# Mutating a minibinder against a Paenibacillus DUF2564 protein

The target is a DUF2564 domain-containing protein from Paenibacillus.

Target sequence: MSRKDSSMNEQTPLTQAQNSIDKLRHAVSQALSHPTDQSVEQAHTALERAQNAVDTAVLNETGANQQPVEFAQELLGEEMSRLNKLSAD

Starting binder: SIEEELRQAKFEYERLKEFFAELVENHKISPKTIKRLNNMFDEARELLKKIENEDDPKKKEKLIKKAFERLRIILWYLRKLLERAEEKQ

Computed backbone of the complex, before any changes:
């Protein structure tokens, strides 16, 4: 069963963005704690997926959901910065 | 029952208000974030008031489901704020 199938019951673009941010945070934390080629690749994949989900939420959410969407954008940027620290010496 | 569900939503609202108050008391939370969360709590409070004044059980149940969705979004936001605050320590 795909993740998309299991999450379709009450899904909004915001909910999908929230879930993607949670998974991104986990993947980035894993890469920072145990930096291997695989964990870093998984973090970048999660980042790409979260970016897409957040962009979709920005385009489709209105009204009351705009504030949590803006926060999701901030969190995405924060995780990107955390992951970029692996590139720093 | 509808009455039980409304009682649970009100209880959850108060629990999240307390969680937010504890976060603000124990951590440095930006004024921008405080404003966003105050707006989200205000919206949830107004929704709960609307539910109390709704006489149609079907409309009341739909509004209660909406209230739980709003409260779940608030909980997610607060959890992310806590995670952020604990990382900076």
């Amino acid at each position: 069963m795909s993740r998309k199938d299991s999450s379709m019951n009450e899904q909004t673009p915001l909910t999908q963005a929230q879930n993607s941010i949670d998974k991104l945070r986990h993947a980035v934390s894993q890469a920072l704690s145990h930096p291997t080629d695989q964990s870093v690749e998984q973090a970048h994949t999660a980042l790409e997926r979260a970016q897409n989900a957040v962009d979709t939420a920005v385009l489709n959410e209105t009204g009351a959901n705009q504030q949590p969407v803006e926060f999701a954008q901030e969190l995405l940027g924060e995780e990107m910065s955390r992951l970029n620290k692996l590139s720093a010496d | 029952s509808i009455e039980e569900e409304l009682r649970q939503a009100k209880f959850e609202y108060e629990r999240l208000k307390e969680f937010f108050a504890e976060l603000v008391e124990n951590h440095k939370i930006s004024p921008k974030t405080i404003k966003r969360l105050n707006n989200m709590f205000d919206e949830a409070r107004e929704l709960l008031k609307k539910i109390e004044n709704e006489d149609d059980p079907k409309k009341k149940e739909k509004l209660i489901k909406k209230a739980f969705e709003r409260l779940r979004i608030i909980l997610w936001y607060l959890r992310k704020l806590l995670e952020r605050a604990e990382e900076k320590q």

All structures and binding outcomes here come from a predictive model, and none has been measured.

## 1. I73L+E83K

The starting binder is our first reference. On its third helix, I73 rests against the target's L14 and P68, and E83 forms a salt bridge with the target's R25. What happens with leucine and lysine in their places?

Prediction: The design is a far poorer predicted binder, and the model cannot place it reliably. Lysine may repel R25, and leucine's different branching may fit less well, but the effects cannot be separated. The reference stays.

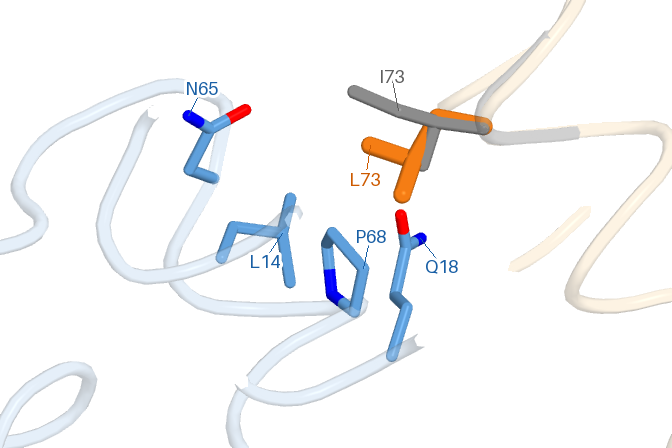
I73L laid onto the reference pose near target L14, Q18, N65 and P68, with the old side chain gray, the new one orange and target residues blue. Throughout, dashed lines are the polar contacts of just the one model drawn; the text counts only contacts that most of the models share.

## 2. N39D

N39, on the binder's second helix, only grazes the target's Q67. Does a negative charge here matter?

Prediction: Predicted binding is about the same, so the mutation is not kept. Aspartate is just as loosely associated with Q67, which suggests that this position lies at the fringe of the interface.

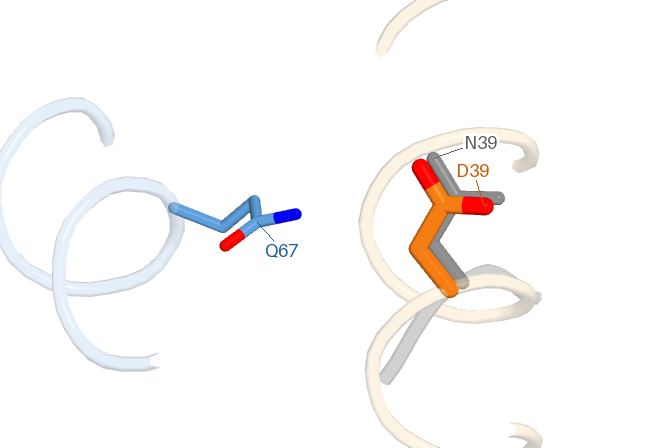
N39D beside target Q67.

## 3. Y77R+L81N

Y77 and L81, a turn apart on the binder's third helix, both lean on the target's F71. How do a charged and a polar residue fare there?

Prediction: This is a much poorer predicted binder, with no dependable position on the target, and it is discarded. The likely cost is the loss of hydrophobic cover for the F71 ring, though either mutation could be responsible.

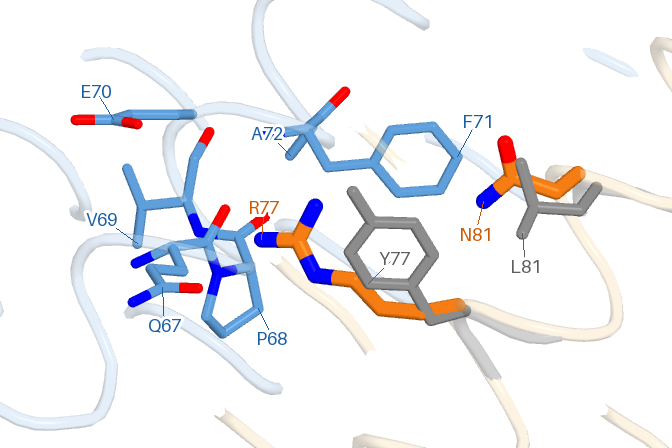
Y77R+L81N laid onto the reference pose, with target residues Q67 through A72, including F71.

## 4. E43K+E87V

The binder's E43, on helix 2, touches the target's A64, while E87, near the end of helix 3, pairs with the target's R25. What comes of replacing both glutamates?

Prediction: The result is a poorer predicted binder whose placement is uncertain. Valine cannot form a salt bridge and lysine reverses the charge beside A64, but without a trustworthy structure the cause stays open. Neither mutation is kept.

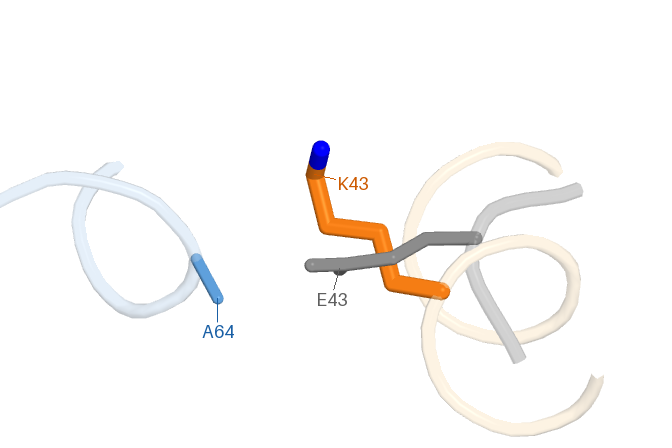
E43K next to target A64.

## 5. E87R

This design changes only the binder's E87, the salt-bridge partner of the target's R25. What does reversing its charge do?

Prediction: It makes a far better predicted binder, and E87R enters the reference. The arginine forms a salt bridge with the target's E79 and lies against the target's R25 and R82, despite their like charge. The binder's R70 also gains contact with the target's A64. Arginine's reach to E79, together with the packing of its long side chain, probably outweighs the repulsion.

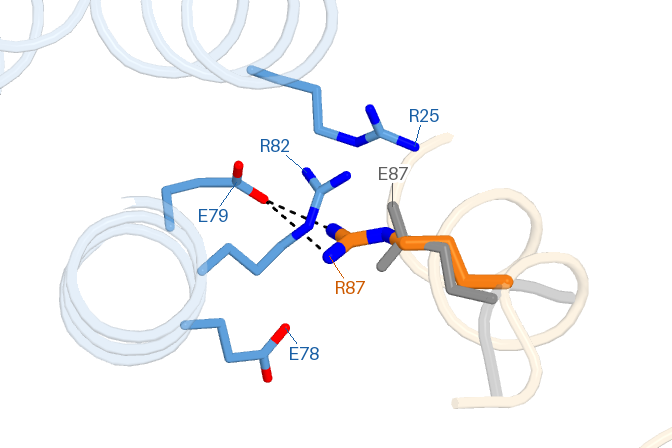
E87R among target R25, E78, E79 and R82.

## 6. I73P+K80R

Binder I73 sits against target L14 and P68. Binder K80, also on helix 3, makes a salt bridge with target D22 and lies across F71 and L75. How do proline and arginine compare?

Prediction: The pair gives a much poorer predicted binder and is dropped. Both residues keep the old contacts, but R80 also presses close to the target's positive R25, and the binder's R70 loses a hydrogen bond to the target's A64 backbone. Proline is a plausible culprit because it disrupts helical hydrogen bonding, although repulsion may contribute.

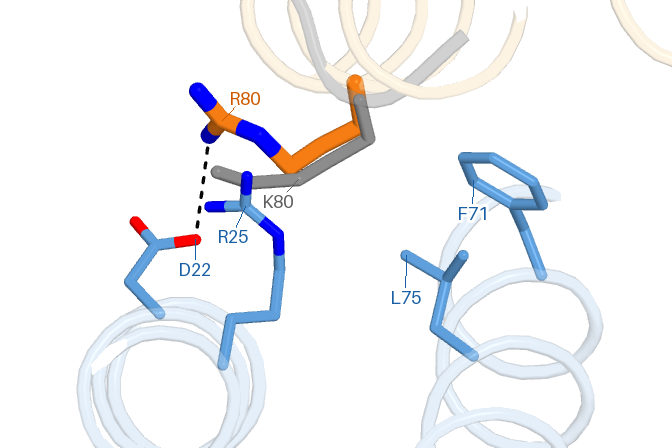
K80R with target D22, R25, F71 and L75.

## 7. K32M+K80E

Both binder lysines pair with target acids: K32, on helix 2, with E74, and K80 with D22. What if one becomes neutral and the other negative?

Prediction: The model finds no convincing complex and rates this a far poorer predicted binder. Neither replacement can keep its salt bridge, and a glutamate at 80 would probably be repelled by D22. The reference is unchanged.

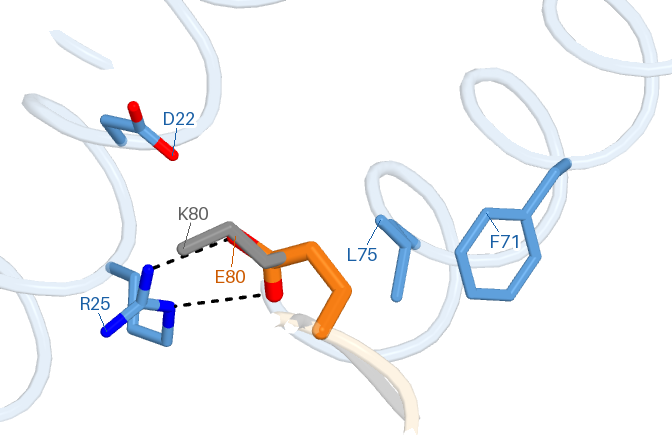
K80E with target D22, R25, F71 and L75.

## 8. E12D+R72S

Neither E12, on the binder's first helix, nor R72, on its third, has lasting contact with the target. Does shortening them make a difference?

Prediction: This design is a better predicted binder, and both mutations are carried forward. The new residues make no stable target contact either, so the interface does not explain the gain, and neither mutation can be singled out.

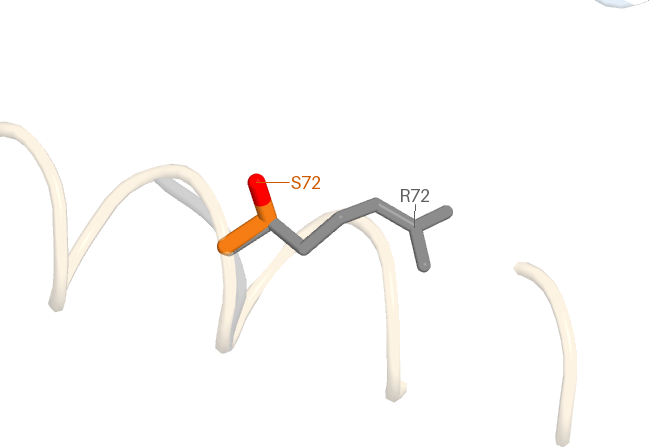
R72S, with no target residue near enough to draw.

## 9. R36S+K80Y

On binder helix 2, R36 touches target Q67 and forms salt bridges with E70 and E74. Binder K80 meets target D22, F71 and L75. What do a small serine and a bulky tyrosine do here?

Prediction: The outcome is a poorer predicted binder, which is not kept. The binder shifts, leaving S36 against target Q67 and F71, and Y80 against L75 and E78, with their salt bridges gone. Binder M40 and Y77 find new contacts, but others disappear, including that of binder W76 with target F71. The rearranged interface apparently fails to repay those losses.

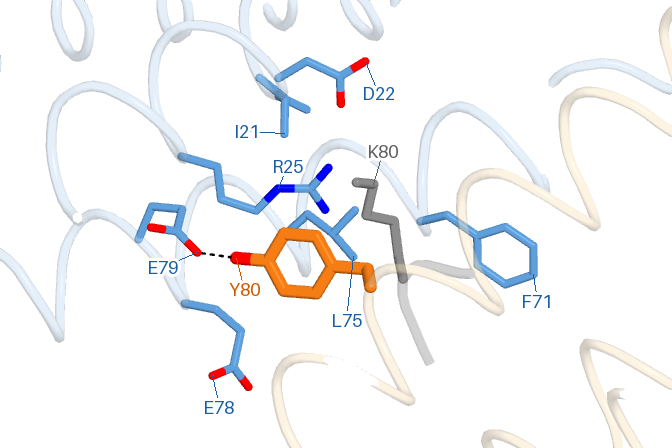
K80Y with nearby target residues including D22, F71, L75 and E78.

## 10. E83M+R84A

Binder E83 lies against target R25 and pairs with its charge. Its neighbour R84 touches target F71 and forms salt bridges with E74 and E78. What follows when both become nonpolar?

Prediction: We get a far poorer predicted binder that the model cannot dock with confidence, and the reference stands. Methionine could still lie along R25, whereas alanine has neither the reach nor the charge of R84. That makes R84A the likelier cause, though it is not tested alone.

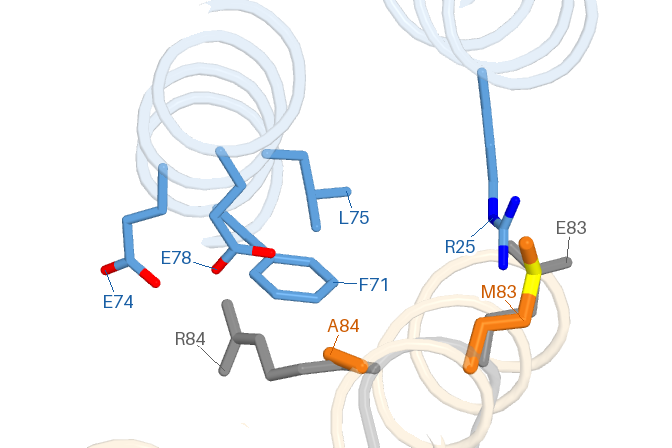
E83M+R84A laid onto the reference pose, with target R25, F71, E74, L75 and E78.

## 11. R79E

R79, on the binder's third helix, just brushes the target's D22. How does the opposite charge fare?

Prediction: The design is neither a better nor a poorer predicted binder, and it is set aside. The glutamate has no persistent target contact, so the arginine's brush with D22 was probably worth little.

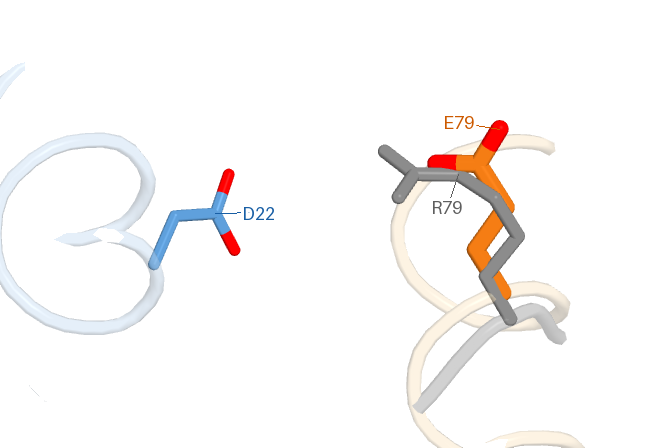
R79E near target D22.

## 12. W76Q+E83Q

Binder W76, on helix 3, nestles among the target's Q18, I21, F71, A72 and L75 and hydrogen bonds to D22. Binder E83 pairs with target R25. What is the effect of glutamine at both positions?

Prediction: This is a much poorer predicted binder, without a reliable bound structure, and it is discarded. Glutamine can hydrogen bond but cannot supply tryptophan's broad nonpolar face. That loss probably dominates, although the change at 83 may add to it.

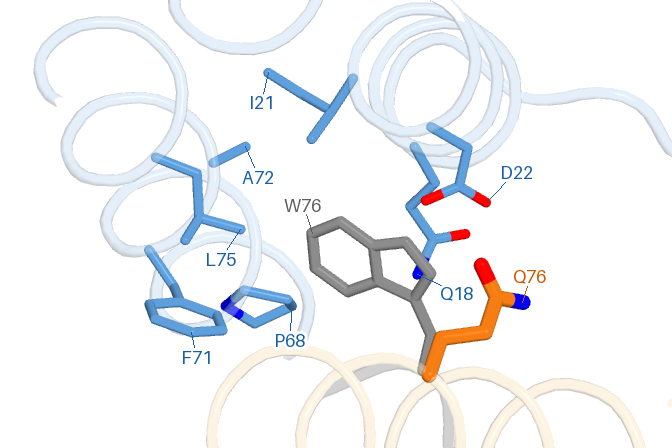
W76Q laid onto the reference pose, with target Q18, I21, D22, P68, F71, A72 and L75.

## 13. R36K

Binder R36 contacts target Q67 and pairs with both E70 and E74. How does lysine compare with arginine here?

Prediction: Predicted binding hardly moves, and the reference keeps arginine. Lysine holds on to Q67 and the E70 salt bridge while giving up E74. A long, positive side chain seems to be enough for this acidic patch.

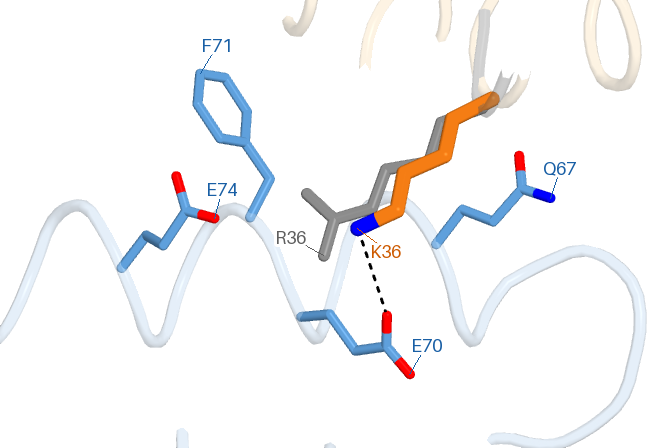
R36K with target Q67, E70, F71 and E74.

## 14. Y77V

In the current reference, binder Y77 rests on the target's P68 and F71. What happens when its ring gives way to a small, branched side chain?

Prediction: Y77V yields a better predicted binder and joins the reference. Valine touches only F71, but on the binder's second helix K32 regains its salt bridge to target E74, and R36 gains hydrogen bonds to target Q67, including its backbone. Less bulk may let that helix settle more favorably while F71 keeps a hydrophobic partner.

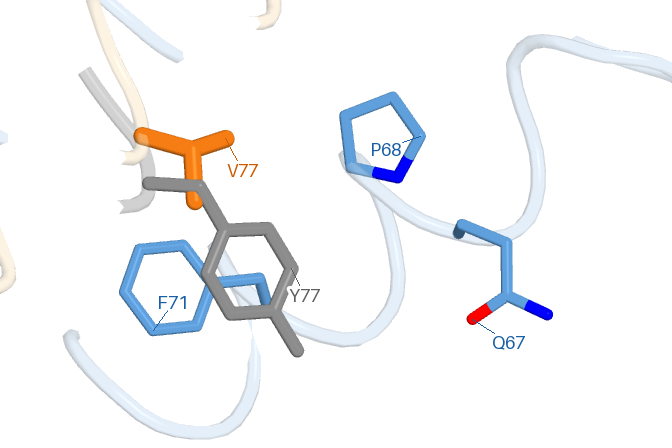
Y77V with target Q67, P68 and F71.

## 15. R15E

R15, on the binder's first helix, has no consistent contact with the target. Does a charge reversal here register?

Prediction: The design is an equally good predicted binder, and the reference stays. Glutamate makes no lasting contact either, as expected for a position away from the interface.

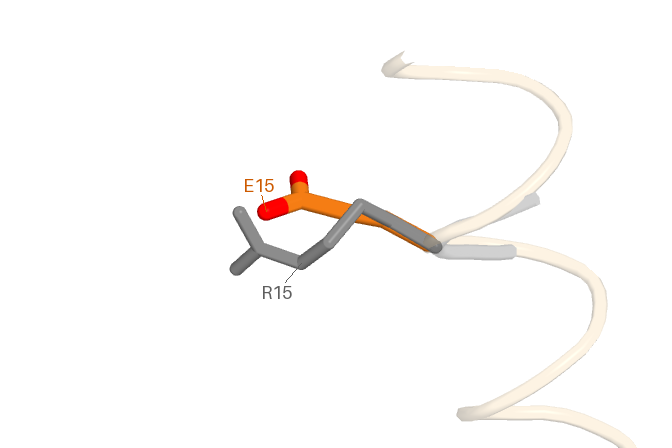
R15E, with no target residue within drawing range.

## 16. K32R+L81N

Binder K32 pairs with target E74, and binder L81 rests on target F71. How do arginine and asparagine perform in these roles?

Prediction: Together they make a far poorer predicted binder and are dropped. R32 still pairs with E74 and N81 still touches F71, so the contacts alone do not explain the fall. L81N also appears in design 3, which suggests that a polar amide is a poor substitute for leucine here, but neither design isolates it.

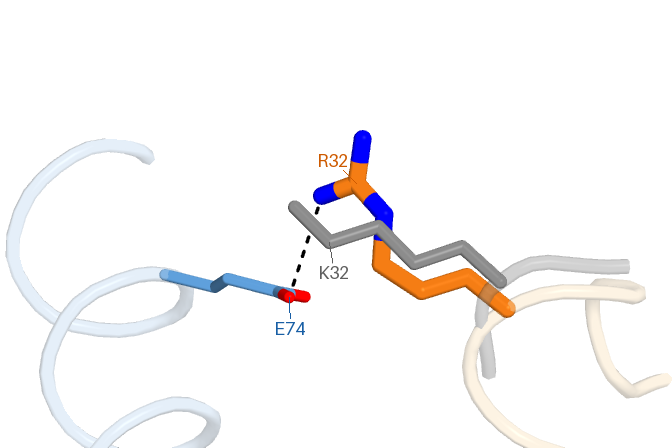
K32R beside target E74.

## 17. K80N+E83I

Binder K80 pairs with target D22 and lies over F71 and L75, while binder E83 touches target R25 and pairs with it. What happens when both charges are removed?

Prediction: The design is a better predicted binder and becomes the reference. Both salt bridges go, but N80 hydrogen bonds to R25 and retains F71 and L75, and I83 lies against R25. A hydrogen bond and nonpolar packing may suit this arginine better than the earlier arrangement of charges. The two mutations share the credit.

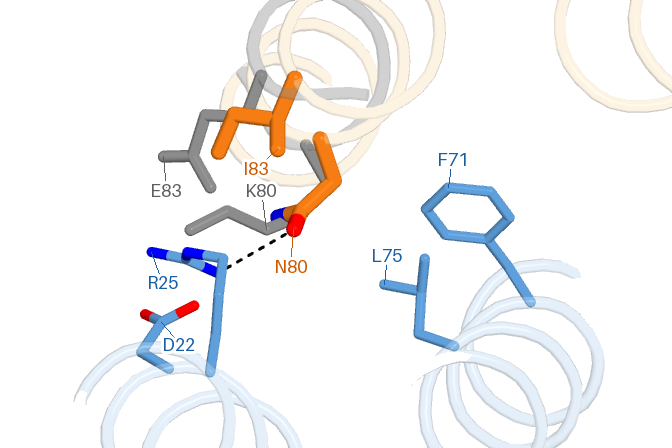
K80N+E83I with target D22, R25, F71 and L75.

## The final design

Design 17 is the best overall and a far better predicted binder than the start, with a confidently modelled interface. It carries E12D+R72S+Y77V+K80N+E83I+E87R.

Final binder: SIEEELRQAKFDYERLKEFFAELVENHKISPKTIKRLNNMFDEARELLKKIENEDDPKKKEKLIKKAFERLSIILWVLRNLLIRAERKQ

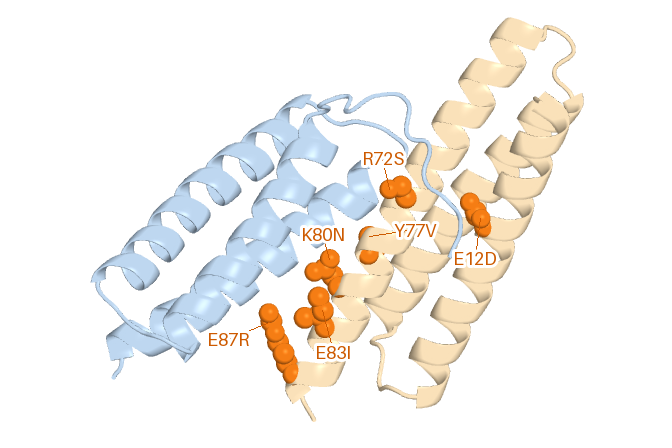
The final complex, with the target pale blue, the binder pale orange and the side chains that differ from the start as orange spheres.

## What this target wants from a binder

The predictions favor a hydrophobic core on binder helix 3. W76 supplies a large aromatic face to the patch around target I21, F71 and L75, I73 covers target L14 and P68, and V77 and L81 flank target F71. At 77, valine does better than tyrosine. From helix 2, M40 adds contact with target Q67 and P68, and E43 with A64.

Around that core, they favor long, positive side chains facing the target's acids: K32 for E74, arginine or lysine at 36 for the E70 and E74 patch, R84 for E74 and E78, and R87 for E79. E87R is the largest predicted gain. Near target R25, the neutral pair N80 and I83 is preferred to the original salt bridges.

The predictions argue against polar replacements at binder positions 76, 77 and 81, proline at 73, glutamate at 80 and alanine at 84, though each is seen only alongside another mutation. The charge changes tried at binder positions 15, 39 and 79 make little predicted difference.